Scientist: The target is a molybdopterin-dependent oxidoreductase from Chitinophaga terrae: MKPLLLLSLLISPFCLLAQQQPVLKIKGSVKTELTLSAADLQRMPRATATIKEHDGKDYTFSGVPVQAVLEAAGAPVGKQLNKATLNTCLLIRCADGYQVAYSLAELDSSFTNNVAIIADQVNGQPLPGNRGPFRFIMPGEKKLARSAFKLEELIVVSIKE

The starting minibinder is: MEEELKKLREFLSKIEDPEELVKIFEEIAEIFIKEFKEAVKKGEDTEEIIDLSDKVYEIFKELIKERKPSEEVKKIFLLAMNKMRFVLQ

The predicted pose of the binder on its target:
Amino acid sequence: MKPLLLLSLLISPFCLLAQQQPVLKIKGSVKTELTLSAADLQRMPRATATIKEHDGKDYTFSGVPVQAVLEAAGAPVGKQLNKATLNTCLLIRCADGYQVAYSLAELDSSFTNNVAIIADQVNGQPLPGNRGPFRFIMPGEKKLARSAFKLEELIVVSIKE
Amino acid sequence: MEEELKKLREFLSKIEDPEELVKIFEEIAEIFIKEFKEAVKKGEDTEEIIDLSDKVYEIFKELIKERKPSEEVKKIFLLAMNKMRFVLQ
């Protein structure tokens, strides 16, 4: 019997049983890197955001304001978003490698009335399985490309020259 | 559906060149983009198109990874996936 075949039989059941629960990771230029479960997000401040989907209809998502997640990690928010930190950005990564970037200013209540959220529900229900468990909702845009589904990581980046 | 995905995987498994696999994925991604845009135009449900695209992507990702692709091939594969996701969002 080949050693690789035997090893594969021993490992496969454990890998299937030990599948990692979905989490949201916050890292990069932050004071404290975070790994947030769905339960952790449910205990944070909640907000809603509405976007128009491809069918032309409005859908209301609920979740945690992106600014609140950034604040919990100690990223620059509010008054800390100033002349020394205004060139700070957020890169998001999704489970399949999709990436989007934002300035921190466009995500901050000091600069916009627009409330971007990390959503875990749509119209009071969990996100569809192929779009969940988390979706970044960036309301007020003409395209859906920055409202990325299967959200996995928030990476705070200080742009350097 | 599962039977068709199994046949696709069997066919793709015969291709050893990861660059060829990426080129095939680029063509399939364009088909998904076209089918998605048609479904949106007709007011049809797009959920099945998204679901199938996810399953097809995972097959290509696994097979391409097994061929130990160059960094350039990895980048082209990622760009093809991003093009599809940009539309399918």

Colleague: All structures and outcomes here are computed predictions, untested by experiment.

Scientist: Predict the effect of the binder mutations L78I and F86Y on complex formation.

Colleague: It is predicted to stay about the same, so the starting design remains our template. Y86 still rests against the target's A145, and its hydroxyl adds a hydrogen bond to K143. But I78 loses leucine's contact with target G97, and the binder shifts, dropping D51's hydrogen bond to target N130.

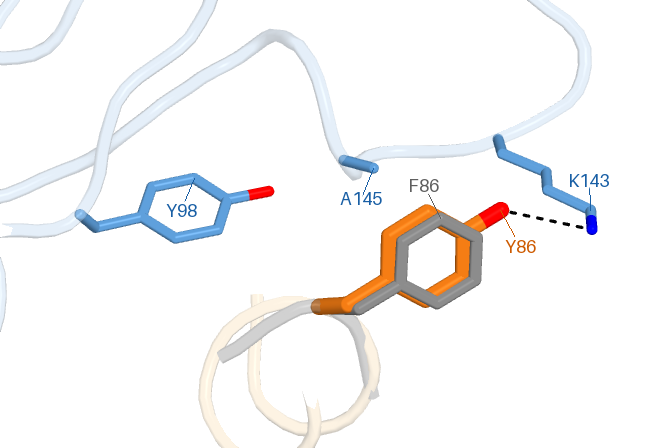
F86Y near target Y98, K143 and A145, with old side chains gray, new ones orange and target residues blue. Here and below, any dashes link polar atoms that lie close in one sampled model; the description keeps to bonds found in a majority of the models.

Scientist: Briefly: T46S with D51E, and binding?

Colleague: Little predicted effect, and the template stays. In helix 3, T46 only grazes target R131, and serine loses that touch. The longer E51 gives up aspartate's hydrogen bond to target N130, which suggests that bond is dispensable.

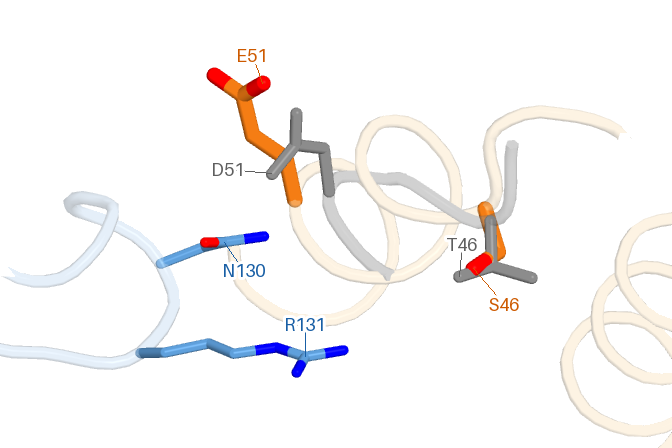
D51E and T46S beside target N130 and R131.

Scientist: Do R85H and F86N leave binding intact?

Colleague: No, they are predicted to impair it, and neither is kept. R85, in helix 4, lies against target D96, Y98 and F149, forming a salt bridge with D96 and a hydrogen bond to F149's backbone. F86 covers target A145. The mutant cannot be placed reliably. Histidine probably lacks the reach and charge, though losing the phenyl ring may also matter.

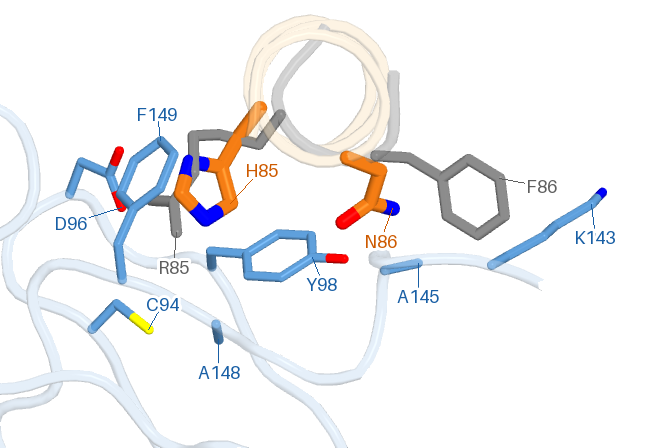
R85H and F86N overlaid on the template's pose, near target D96, Y98, A145 and F149.

Scientist: What do E47D and Q89N do to complex formation?

Colleague: They are predicted to favor it, giving a new template. E47 hydrogen-bonds to target N130; D47 does so through its backbone and adds a salt bridge to R131. At the binder's tip, Q89 leans on target A145, A148 and F149, whereas N89 hydrogen-bonds to the backbones of L144, S147 and F149, and through its own backbone to R135. Shorter side chains may fit these polar partners better, but the credit is shared.

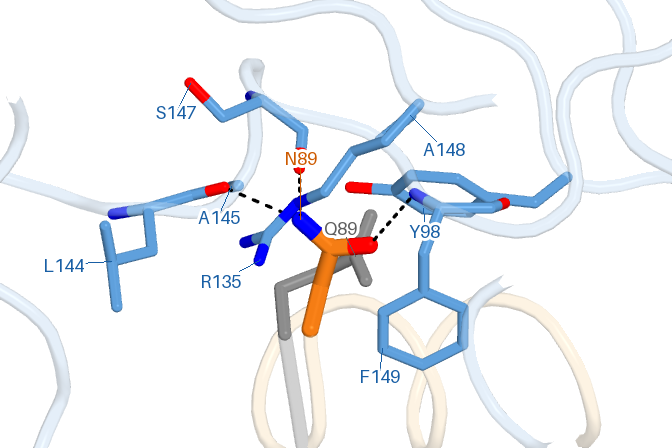
Q89N among target R135, L144, S147 and F149.

Scientist: F36M with Y57F, and binding?

Colleague: Essentially no predicted change, so we keep the template. M36 sits against target H54 as phenylalanine does. F57 still touches target D96, but has no hydroxyl to bond with its backbone. Binder D47 and I50 lose contacts with target N130, while L88 gains a backbone hydrogen bond to target H54.

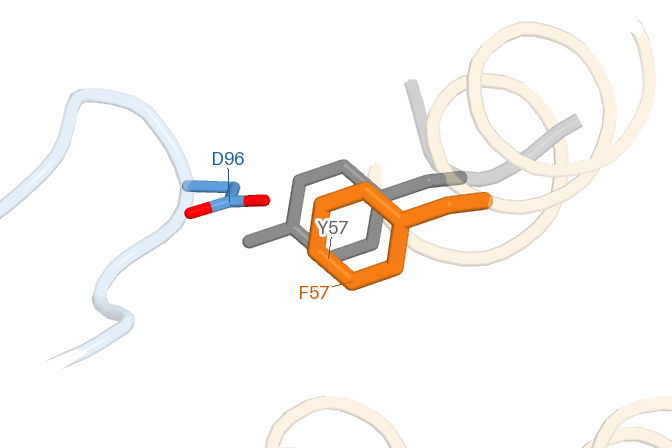
Y57F beside target D96.

Scientist: Does binding survive F36A and R85A?

Colleague: It is predicted to suffer badly, and both are dropped. No dependable docking emerges. Alanine can replace neither F36's ring against target H54 nor R85's network around target D96. Both mutants lacking R85 fare poorly, which points to the arginine, although neither isolates it.

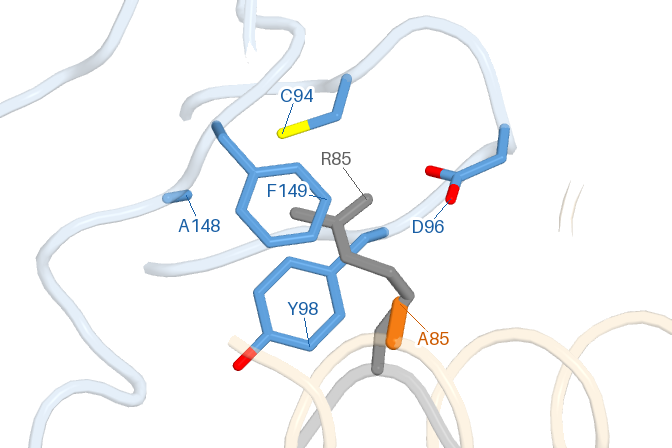
R85A overlaid on the template's pose, near target D96, Y98 and F149.

Scientist: Predict complex formation with D51P and Y57I.

Colleague: It is predicted to be disfavored, so the template stands. P51 sits closer against target N130 than aspartate does in this template, but proline lacks a backbone NH and may strain helix 3. I57 loses tyrosine's hydrogen bond and hardly reaches target D96.

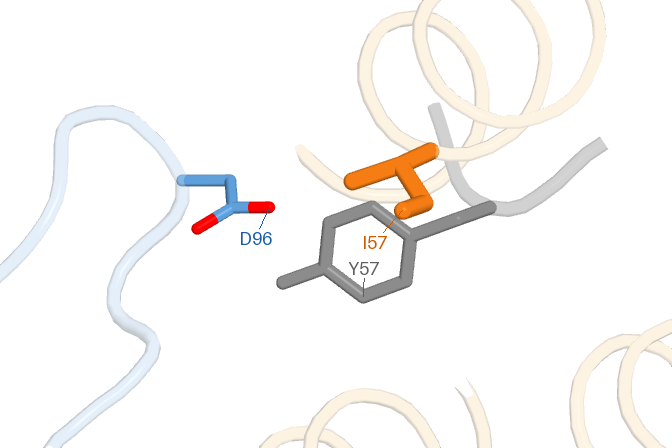
Y57I beside target D96.

Scientist: Briefly: L88R and binding?

Colleague: The prediction is that it impairs it, so leucine stays. L88 brushes target H54 and F149. R88 bonds to H54 only through its backbone, while binder D47 and Y57 lose hydrogen bonds to target N130 and D96. The larger side chain may disturb how the binder sits.

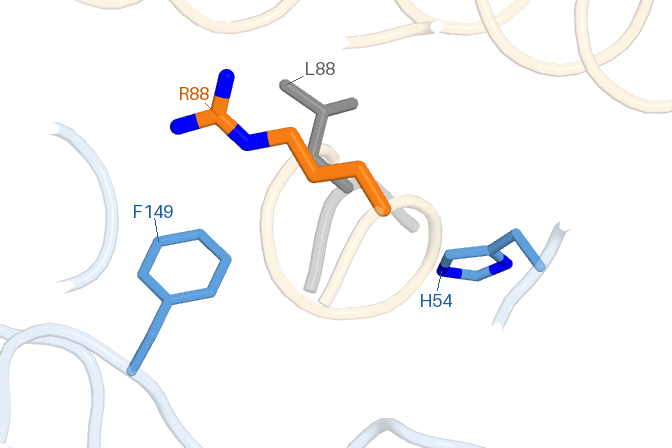
L88R near target H54 and F149.

Scientist: Do D54N and M81V leave binding intact?

Colleague: Yes, and they are predicted to improve it, so both join the template. D54 forms a salt bridge with target K150; neutral N54 still touches K150 and hydrogen-bonds to N130's backbone. An amide may suit this spot because it can donate that bond, which a carboxylate cannot. V81 keeps methionine's contact with target D96. Binder N89 also trades bonds to target L144 and S147 for bonds to Y98 and A145.

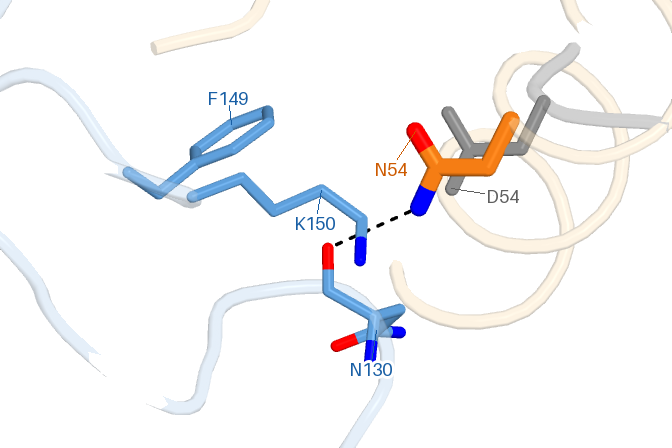
D54N among target N130, F149 and K150.

Scientist: How does F77Y affect complex formation?

Colleague: It is predicted to be favored, and this becomes the template. Neither ring makes lasting contact with the target, so the effect looks indirect. The binder shifts, bringing Y57 and K61 to target A95 and V81 to Y98, while D47 loses its backbone bond to target N130.

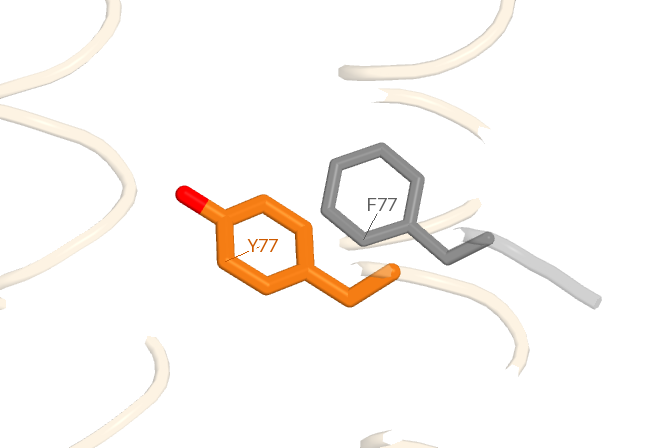
F77Y, with no target residue close enough to draw.

Scientist: Y57M with K61R, and binding?

Colleague: A predicted improvement, and both carry forward. M57 stays against target D96 but gives up tyrosine's hydrogen bonds to the A95 and D96 backbones. R61 keeps lysine's bond to the backbone of target A95 and adds a salt bridge to E152. Its broad guanidinium group plausibly serves both partners at once.

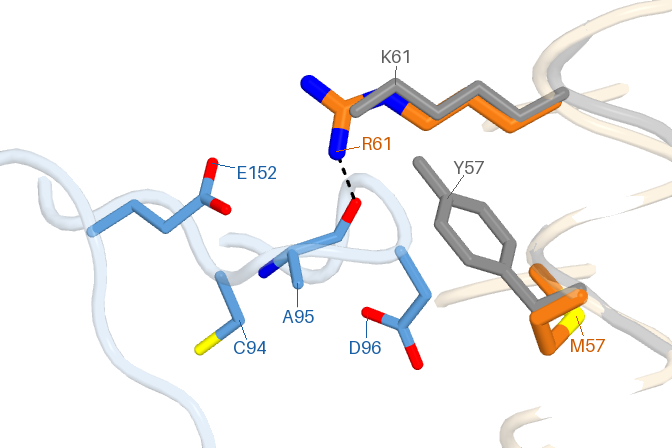
Y57M and K61R near target A95, D96 and E152.

Scientist: Do K6Q and L8H leave binding intact?

Colleague: Yes, essentially untouched in the prediction, and the template is unchanged. Both lie in helix 1. Position 6 has no persistent target contact either way, and H8 loses only leucine's faint touch on target L10, though the binder moves.

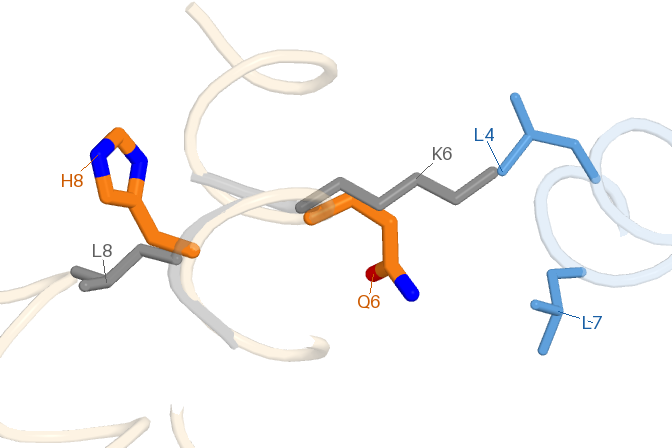
K6Q and L8H near target L4 and L7.

Scientist: Predict the outcome of K7L and L88Y.

Colleague: Complex formation is predicted to be disfavored, and neither is adopted. L7 loses lysine's marginal contact with target L10. Y88 settles against target F149 and bonds to H54 through its backbone. Yet the binder shifts, and despite gains at V87 and N89, its N54, V81 and N82 lose contacts with target K150, G97 and Q99. As with arginine, bulk at 88 may cost contacts elsewhere.

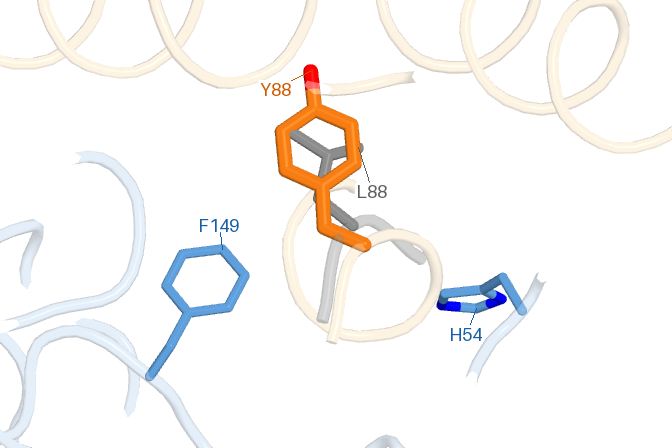
L88Y near target H54 and F149.

Scientist: Briefly: E2R with I31W, and binding?

Colleague: They are predicted to improve it, making this the template. R2 loses glutamate's contact with target F14, and position 31 has no stable target contact before or after, so local contacts don't explain the gain. The binder does reposition, with D47 hydrogen-bonding to target N130 through both backbone and side chain.

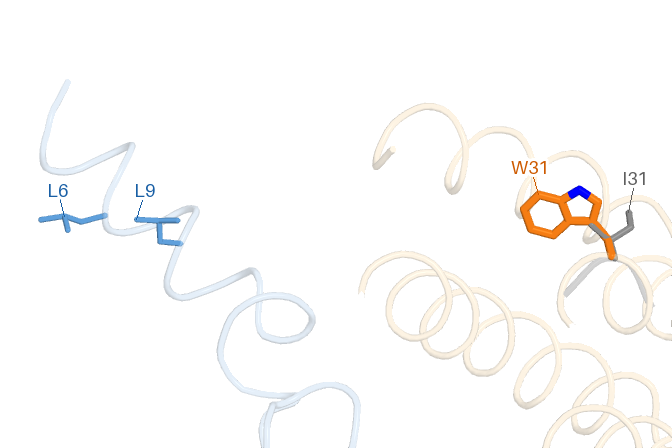
I31W near target L6 and L9.

Scientist: Do N54Q and M57A leave binding intact?

Colleague: Yes, it is predicted to be much the same, so the template holds. Q54 swaps the hydrogen bond to target N130 for one to D96, and touches F149 and K150. A57 nearly loses D96, but binder R61 and Y77 now engage it, perhaps compensating.

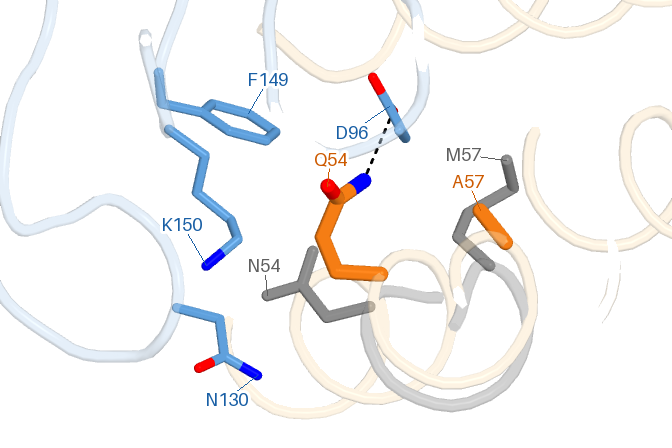
N54Q and M57A among target D96, N130, F149 and K150.

Scientist: Which design is best overall?

Colleague: The one carrying E2R, I31W, E47D, D54N, Y57M, K61R, F77Y, M81V and Q89N. It is predicted to bind far better than the start, with a confidently modelled interface: MREELKKLREFLSKIEDPEELVKIFEEIAEWFIKEFKEAVKKGEDTDEIIDLSNKVMEIFRELIKERKPSEEVKKIYLLAVNKMRFVLN

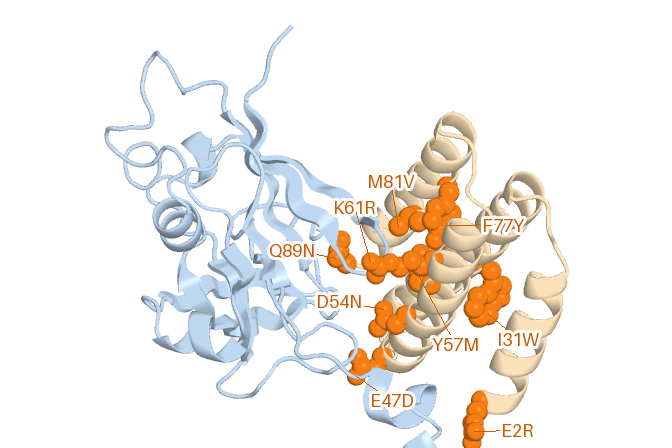
The final complex, target pale blue and binder pale orange, with mutated side chains as orange spheres.

Scientist: What does this target want from a binder?

Colleague: The predictions favor a long cation, R85, against the target's D96, Y98 and F149, and a short amide, N89, bonding to nearby loop backbone. Along helix 3, they favor acidic D47 by target R131, neutral N54 by N130, and R61 reaching E152. Hydrophobic side chains complete the binder's face: F36 and V40 on target H54, I50 by N130, M57, L78 and V81 along D96 to Y98, and F86 on A145. Y77 helps, apparently indirectly. The predictions argue against shortening R85, enlarging L88 or putting proline in helix 3, though most of that evidence comes from paired mutations.